# Nanobody substitutions against Spx from Lactococcus taiwanensis

A histidine sits on a helix of the transcriptional regulator Spx from Lactococcus taiwanensis, among leucines and a serine, with acidic side chains nearby. This patch is the site considered here for a 117-residue nanobody. All structures and binding outcomes below are computed, and none comes from an assay.

Target sequence: MIKFYFTTSSGSCRKAKAWLLKNNLPFEEINLKTTRLTKEELLHILSLTQNGTHEIISKGGKAYKSLSVDLEQMTLNELFDVLNQNRLLLKRPLLVDEDRLLIGYNEDDIRKFIPRHIRRIHKAQIDQQLSQEILQYN

Starting nanobody sequence: EVQLVESGGGLVQPGGSLRLSCAASGGLSGIRNLGWFRQAPGKEREFVAAIILKNGLTAYADSVKGRFTISADNSKNTAYLQMNSLKPEDTAVYYCAKLLLGGAKDWGQGTLVTVSS

Co-folded model of the target and the binder:
Amino acid sequence: MIKFYFTTSSGSCRKAKAWLLKNNLPFEEINLKTTRLTKEELLHILSLTQNGTHEIISKGGKAYKSLSVDLEQMTLNELFDVLNQNRLLLKRPLLVDEDRLLIGYNEDDIRKFIPRHIRRIHKAQIDQQLSQEILQYN
Amino acid sequence: EVQLVESGGGLVQPGGSLRLSCAASGGLSGIRNLGWFRQAPGKEREFVAAIILKNGLTAYADSVKGRFTISADNSKNTAYLQMNSLKPEDTAVYYCAKLLLGGAKDWGQGTLVTVSS
Repeated sequence: MIKFYFTTSSGSCRKAKAWLLKNNLPFEEINLKTTRLTKEELLHILSLTQNGTHEIISKGGKAYKSLSVDLEQMTLNELFDVLNQNRLLLKRPLLVDEDRLLIGYNEDDIRKFIPRHIRRIHKAQIDQQLSQEILQYN
Repeated sequence: EVQLVESGGGLVQPGGSLRLSCAASGGLSGIRNLGWFRQAPGKEREFVAAIILKNGLTAYADSVKGRFTISADNSKNTAYLQMNSLKPEDTAVYYCAKLLLGGAKDWGQGTLVTVSS
């Protein structure tokens, strides 16, 4: 089950939701303004990052600049508390399942959430359609 | 499947120390996050400590912060919980588990820790 972490004011979140609906992928919506993170959720998200905490934190705002501790020096307890005091520090959207994490909307990267056998079927159908179109214009 | 086996429990006096072990059959390589939990008689199982194996980040329950330390040794395929300054309220069966998006899974059998004078 895909967990979709979002805010209603984000255009990237709307694009990601539209993509999930178009592809008939089941997901659970988690509104970051109204829902607290659990420690298990944060641990899991961080375990899927390549480079840790800084990948999921938005660094452009006053909330980030007001942090008294460097992100690389934060414990998980400190990070959990900081994020739940200001969940808008998280980059958006976040799409998370057991094995995959997407940070922000990216039209190509989001396709990793389509089951692999379905991606292979779609590719074969596209290749067959292109071959038929090419033959049609001979 | 990975199986987790806890060991190292026993009887200890208040103020004493114990080190619990969580041995992973098949090794730690298939596990992203490990957690320790405990259950005292008549109480619900509660979170104690967790570690992200990839980067070593740790989290602790407030009741054990500063006294307990979680760690892992990949060469021994084992995670540890070092428990110092033990109190009678730390008496419980301690469990090791994998931590996943849906919660804790693949619980071990537990190891009993009794803190009593």

Numbering runs sequentially along each chain and follows no antibody scheme. Each candidate is made from the template, meaning the best design so far, and compared with it. The first template is the starting nanobody, which has no reliable modelled placement on Spx.

## Leucine 101 to isoleucine

Changing leucine 101 to isoleucine, in the binder's CDR3 loop, lowers predicted affinity. The side chain stays hydrophobic but branches closer to the backbone. Neither version docks convincingly, so there are no dependable contacts to explain the difference.

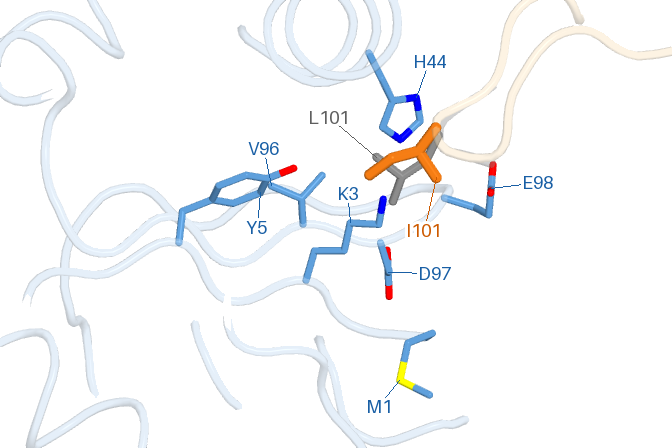
Leucine 101 to isoleucine near Spx Lys3, His44 and Val96 to Glu98, with the old side chain gray, the new one orange and target residues blue. The close-ups each come from a single predicted structure, whose polar contacts are dashed; the discussion ignores those that don't recur across predictions.

## Leucine 101 to threonine

With leucine 101 to threonine, the candidate is predicted to bind worse. Threonine is smaller and brings a hydroxyl group to CDR3, but the binder's position remains uncertain and no contact accounts for the drop.

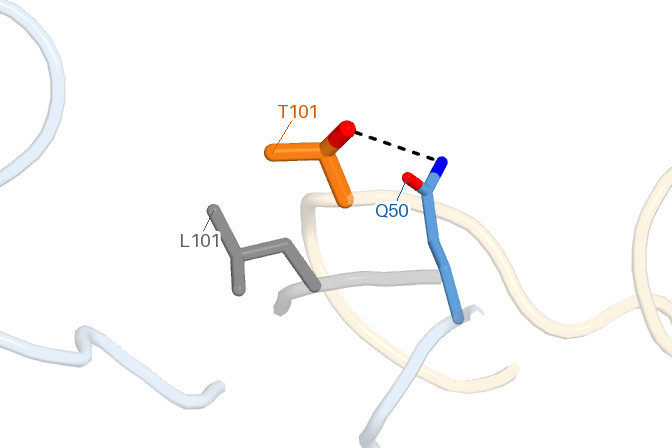
Leucine 101 to threonine near Spx Gln50, with the old binder laid onto the new pose.

## Leucine 101 to glutamate

Computed binding goes down for leucine 101 to glutamate. A negative charge could be unwelcome near the site's acidic residues, but without a settled pose this is conjecture, and the uncharged replacements also fall behind.

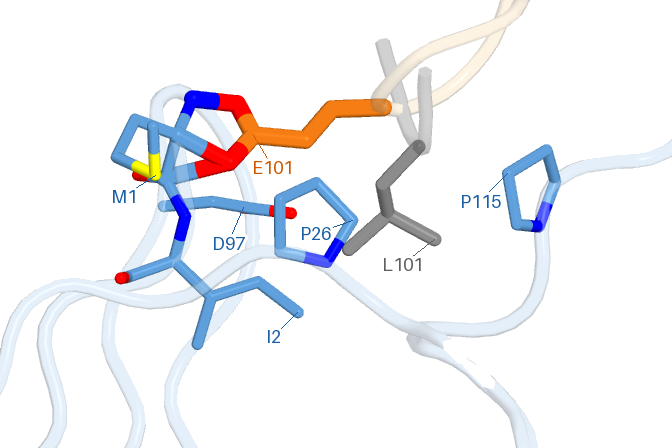
Leucine 101 to glutamate near Spx Met1, Pro26 and Asp97, with the old binder laid onto the new pose.

## Leucine 57 to phenylalanine, alanine 59 to aspartate and leucine 101 to arginine

This candidate combines leucine 57 to phenylalanine and alanine 59 to aspartate in CDR2 with leucine 101 to arginine in CDR3, and it comes out behind in the prediction. It adds an aromatic ring and opposite charges without finding a reliable pose. The loss cannot be assigned to any one substitution.

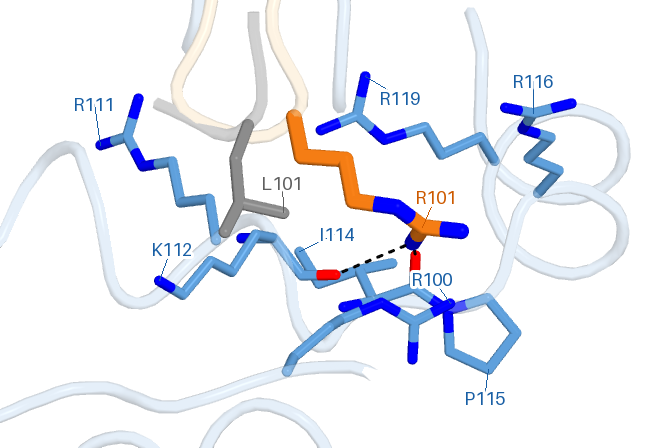
Leucine 101 to arginine near Spx Arg100, Arg111, Lys112 and Arg116, with the old binder laid onto the new pose.

## Leucine 101 to tyrosine

Predicted affinity falls with leucine 101 to tyrosine. The ring offers CDR3 a broad packing surface and a hydrogen-bonding tip, yet the model still cannot place the binder with confidence.

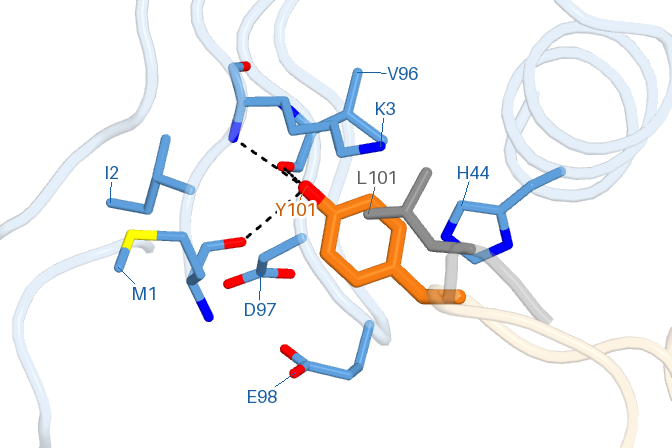
Leucine 101 to tyrosine near Spx Met1, Lys3, His44 and Val96 to Glu98.

## Alanine 50 to glutamate

The CDR2 substitution alanine 50 to glutamate is predicted to be damaging. It replaces a methyl group with a longer, charged side chain that would be costly to bury, though the unresolved docking leaves the cause open.

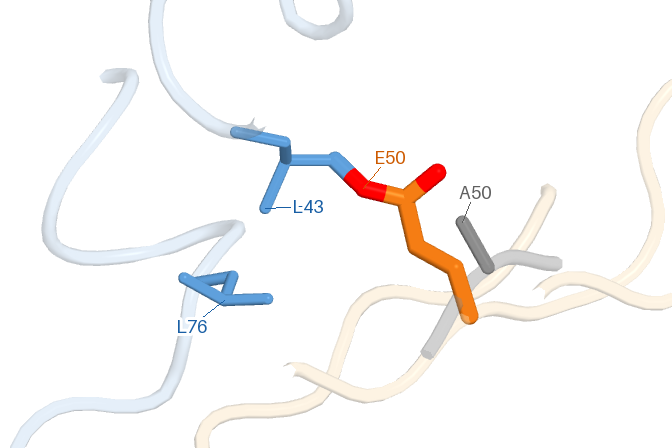
Alanine 50 to glutamate near Spx Leu43 and Leu76.

## Leucine 101 to phenylalanine

Leucine 101 to phenylalanine is predicted to bind worse than the template. An aromatic ring without tyrosine's hydroxyl also leaves the pose undefined, so the contacts offer no explanation. The starting nanobody remains the template.

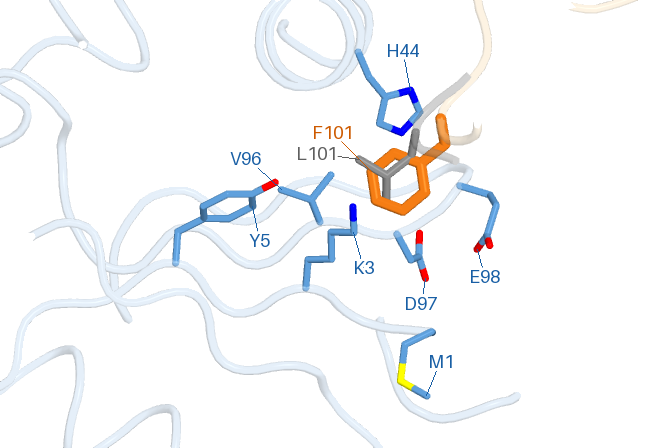
Leucine 101 to phenylalanine near Spx Lys3, Tyr5, His44 and Val96 to Glu98.

## Leucine 100 to glycine

Predicted affinity rises with leucine 100 to glycine in CDR3. The binder now takes a defined position, with its Gly100 just brushing the target's His44 and Glu98. Such light contact is unlikely to supply much energy. More plausibly, removing the side chain makes room or lets the loop bend to fit. This candidate becomes the template.

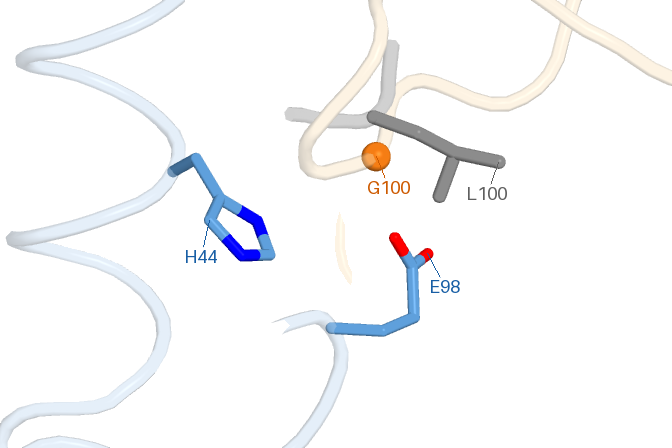
Leucine 100 to glycine near Spx His44 and Glu98.

## Glycine 102 to leucine

For glycine 102 to leucine, computed binding goes down. The template's Gly102 grazes the target's Glu98, whereas the candidate has no dependable pose. A bulky hydrophobic group may crowd this acidic spot or restrict the turn of CDR3.

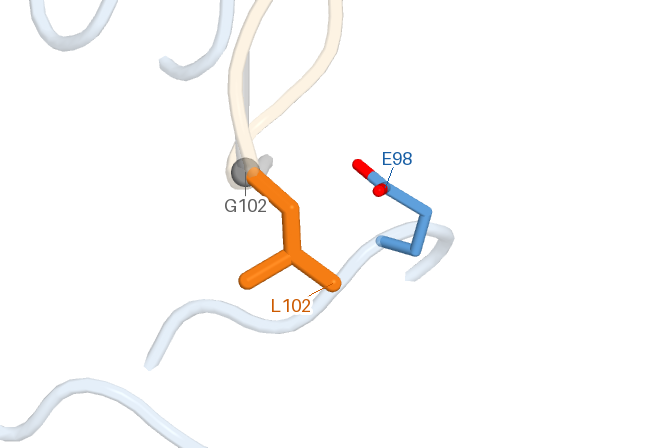
Glycine 102 to leucine near Spx Glu98.

## Glycine 100 to alanine

Glycine 100 to alanine comes out behind in the prediction. Adding only a methyl group loses the defined pose, and with it the light contact with the target's His44 and Glu98. Since both alanine and leucine trail glycine here, the loop probably needs either the space or the backbone angles that glycine allows.

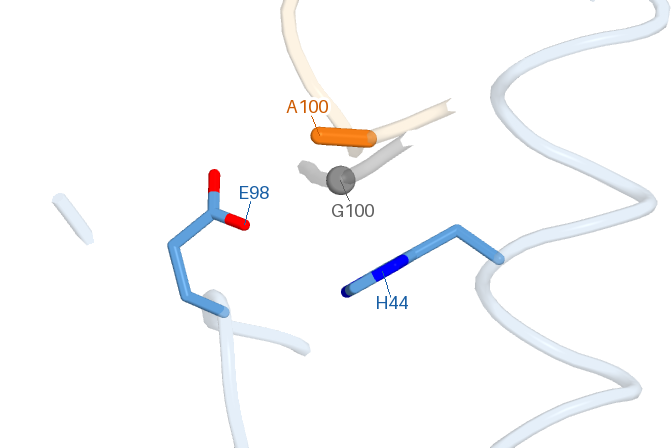
Glycine 100 to alanine near Spx His44 and Glu98.

## Leucine 99 to tryptophan

The candidate with leucine 99 to tryptophan in CDR3 is predicted to bind worse. The binder's Leu99 makes only glancing contact with the target's Leu43, and the larger ring does not build on it: the docking becomes uncertain. There may be too little room against the helix.

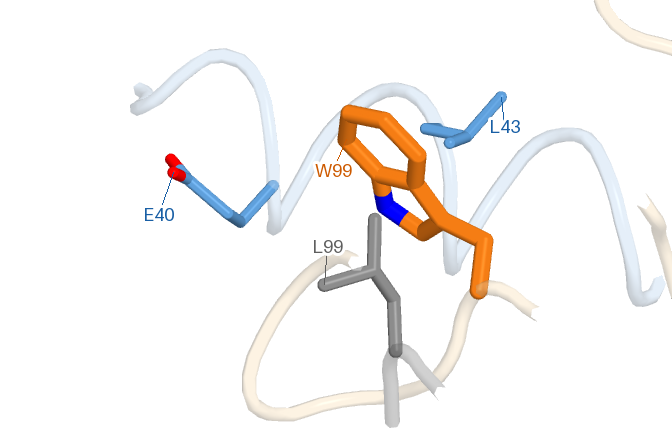
Leucine 99 to tryptophan near Spx Glu40 and Leu43.

## Threonine 58 to alanine

Threonine 58 to alanine, in CDR2, is predicted to be advantageous. Both residues only skim the target's Leu76 and Asn77, so local contacts do not explain the gain. Elsewhere, the binder's Lys54 now packs against the target's Ser47, which suggests a small shift in how CDR2 sits. Ala58 joins Gly100 in the template.

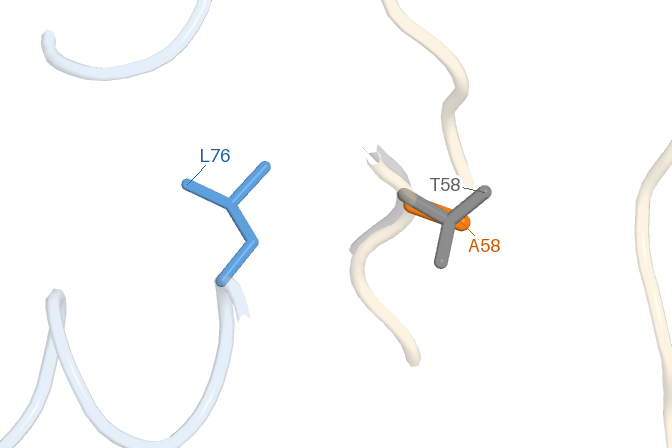
Threonine 58 to alanine near Spx Leu76.

## Leucine 99 to threonine

Computed binding goes up with leucine 99 to threonine. The leucine lightly touches the target's Glu40 and Leu43, and the threonine grazes only Leu43. The new contacts appear elsewhere: the binder's framework Phe47 packs against the target's Glu40, and the backbone of its Gly102 hydrogen-bonds to the target's Glu98. Together with the tryptophan result, this suggests that a smaller residue lets the surrounding surfaces close up. Thr99 is carried forward.

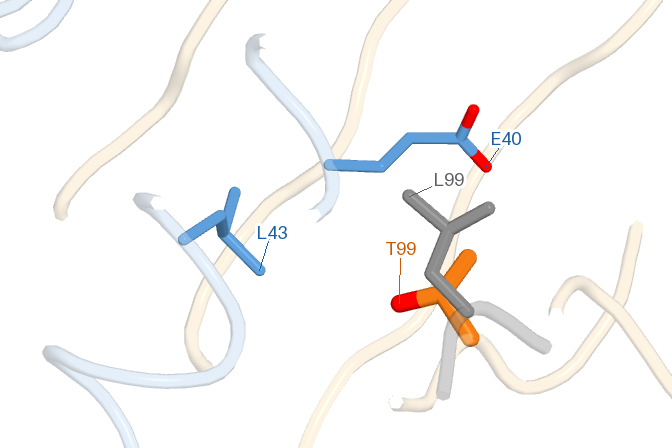
Leucine 99 to threonine near Spx Glu40 and Leu43.

## Leucine 101 to proline

Predicted affinity falls sharply with leucine 101 to proline. In the template, Leu101 packs against the target's Lys3, His44, Val96, Asp97 and Glu98, and its backbone hydrogen-bonds to Glu98. Proline keeps only the packing with His44 and Glu98, and the neighbouring bond from the binder's Gly102 to Glu98 also disappears. Proline has a shorter reach, no backbone NH and little freedom to rotate, which probably explains why these contacts are lost.

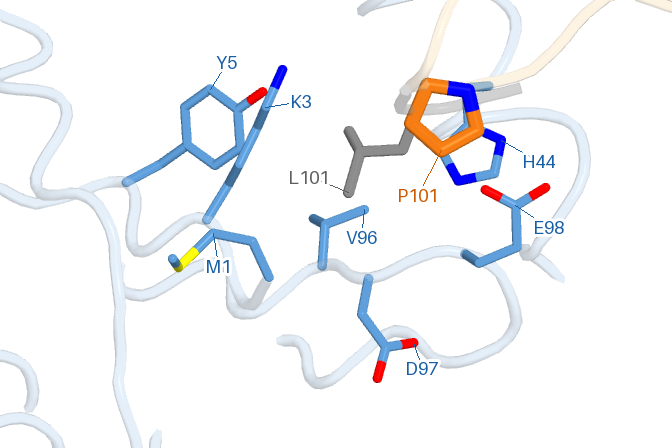
Leucine 101 to proline near Spx Lys3, His44 and Val96 to Glu98.

## Arginine 32 to histidine, glycine 56 to arginine and alanine 104 to aspartate

Together, arginine 32 to histidine in CDR1, glycine 56 to arginine in CDR2 and alanine 104 to aspartate in CDR3 are predicted to be severely damaging. The template's Arg32 packs against the target's Ser47 and Leu48, hydrogen-bonds to the backbone of Glu98 and forms a salt bridge with Asp99. The binder's Gly56 and Ala104 have no lasting target contacts. The candidate loses its defined pose altogether. Removing the arginine could contribute, but so could either new charge, and their effects cannot be separated.

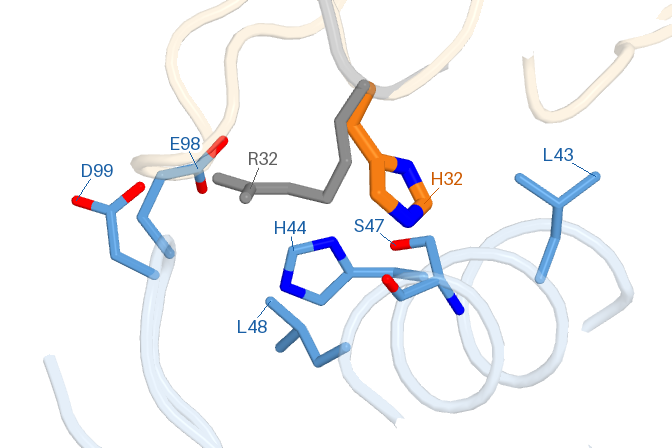
Arginine 32 to histidine near Spx Ser47, Leu48, Glu98 and Asp99, with the candidate laid onto the template's pose.

## Isoleucine 52 to valine

Isoleucine 52 to valine, in CDR2, is predicted to bind far worse. The binder's Ile52 packs against the target's Leu43, Leu46 and Ser47. Valine, shorter by one carbon, no longer reaches Leu46, and the hydrogen bond from the binder's Asn33 to the target's Ser47 is lost too. The full length of isoleucine appears to fill this hydrophobic patch and steady the neighbouring polar contact, and the template keeps it.

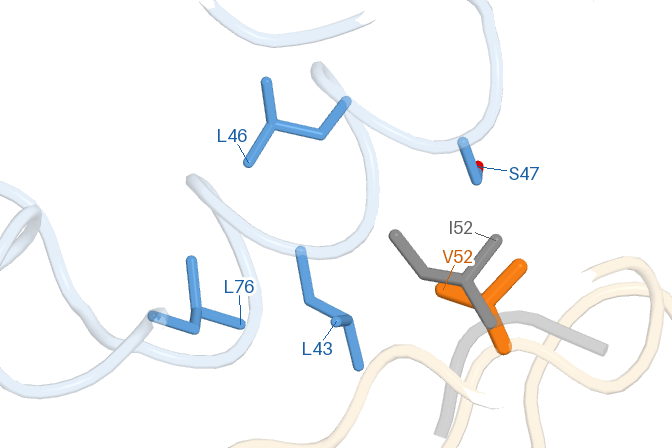
Isoleucine 52 to valine near Spx Leu43, Leu46, Ser47 and Leu76.

## Arginine 32 to histidine, leucine 101 to proline and glycine 103 to arginine

Combining arginine 32 to histidine in CDR1 with leucine 101 to proline and glycine 103 to arginine in CDR3 gives a candidate that comes out ahead in the prediction. The binder's His32 still packs against the target's Ser47 and Leu48, but lacks arginine's bonds to Glu98 and Asp99. Pro101 packs against the target's Lys3, His44 and Asp97, giving up leucine's contacts with Val96 and Glu98. Arg103 forms a salt bridge with the target's Glu40, where glycine had no steady contact.

Other contacts shift as well. The binder's Asn33 gains packing against the target's Ser47, while its Thr99 packs against Glu40 and makes a backbone hydrogen bond to His44. The binder's Lys54 loses its hydrogen bond to the backbone of the target's Ser47, and its Gly102 loses the one to Glu98.

The grip seems to move from the target's acidic loop toward its helix, which could make proline's missing NH less costly. The new salt bridge is a plausible contributor, but neither Arg103 nor His32 is tested alone, so the credit belongs to the combination. All three substitutions are kept.

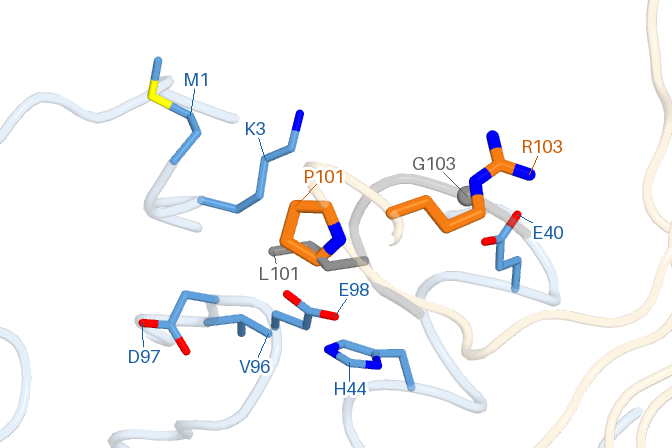
Leucine 101 to proline and glycine 103 to arginine near Spx Lys3, Glu40, His44, Asp97 and Glu98.

## The resulting nanobody

This last candidate is the best overall, with a confidently modelled interface and far better predicted binding than the start. It differs from the starting nanobody at His32, Ala58, Thr99, Gly100, Pro101 and Arg103.

Final sequence: EVQLVESGGGLVQPGGSLRLSCAASGGLSGIHNLGWFRQAPGKEREFVAAIILKNGLAAYADSVKGRFTISADNSKNTAYLQMNSLKPEDTAVYYCAKTGPGRAKDWGQGTLVTVSS

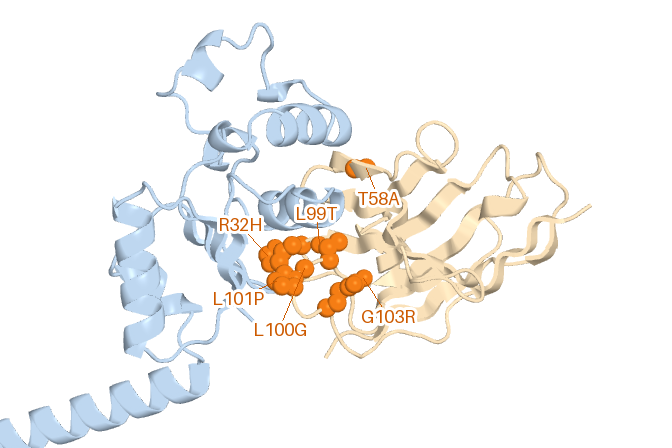
The whole final complex, with Spx pale blue, the nanobody pale orange and the side chains that differ from the start as orange spheres.

## What Spx wants from a binder

The predictions favor close coverage of the target helix from Lys39 to Leu48. Its Leu43 and Leu46 call for well-fitted hydrophobic side chains: the binder's Ile52 meets both and Ala50 adds to Leu43, while Leu57 covers the target's nearby Leu76. The target's His44 and Ser47 take hydrogen bonds from small polar residues, with the binder's Asn33 serving both and Thr99 serving His44. The binder's His32 and Pro101 pack on either side of this core.

Around the edge, the model favors complementary charges, pairing the binder's Arg103 with the target's Glu40, its Lys98 with Glu98, and its Asp62 with Lys39. The framework also takes part, as Phe37 and Phe47 pack against the target's Glu40 and the backbone of Tyr60 bonds to Lys39 and Asn77. In CDR2, Lys54 bonds to the backbone of the target's Thr49 and Gln50.

In CDR3, the predictions favor a compact residue at 99 and glycine at 100 and 102. They argue against adding bulk at those positions, shortening Ile52 or placing glutamate at 50. At 101, no single substitution tried beats leucine, and proline is favored only in the company of His32 and Arg103.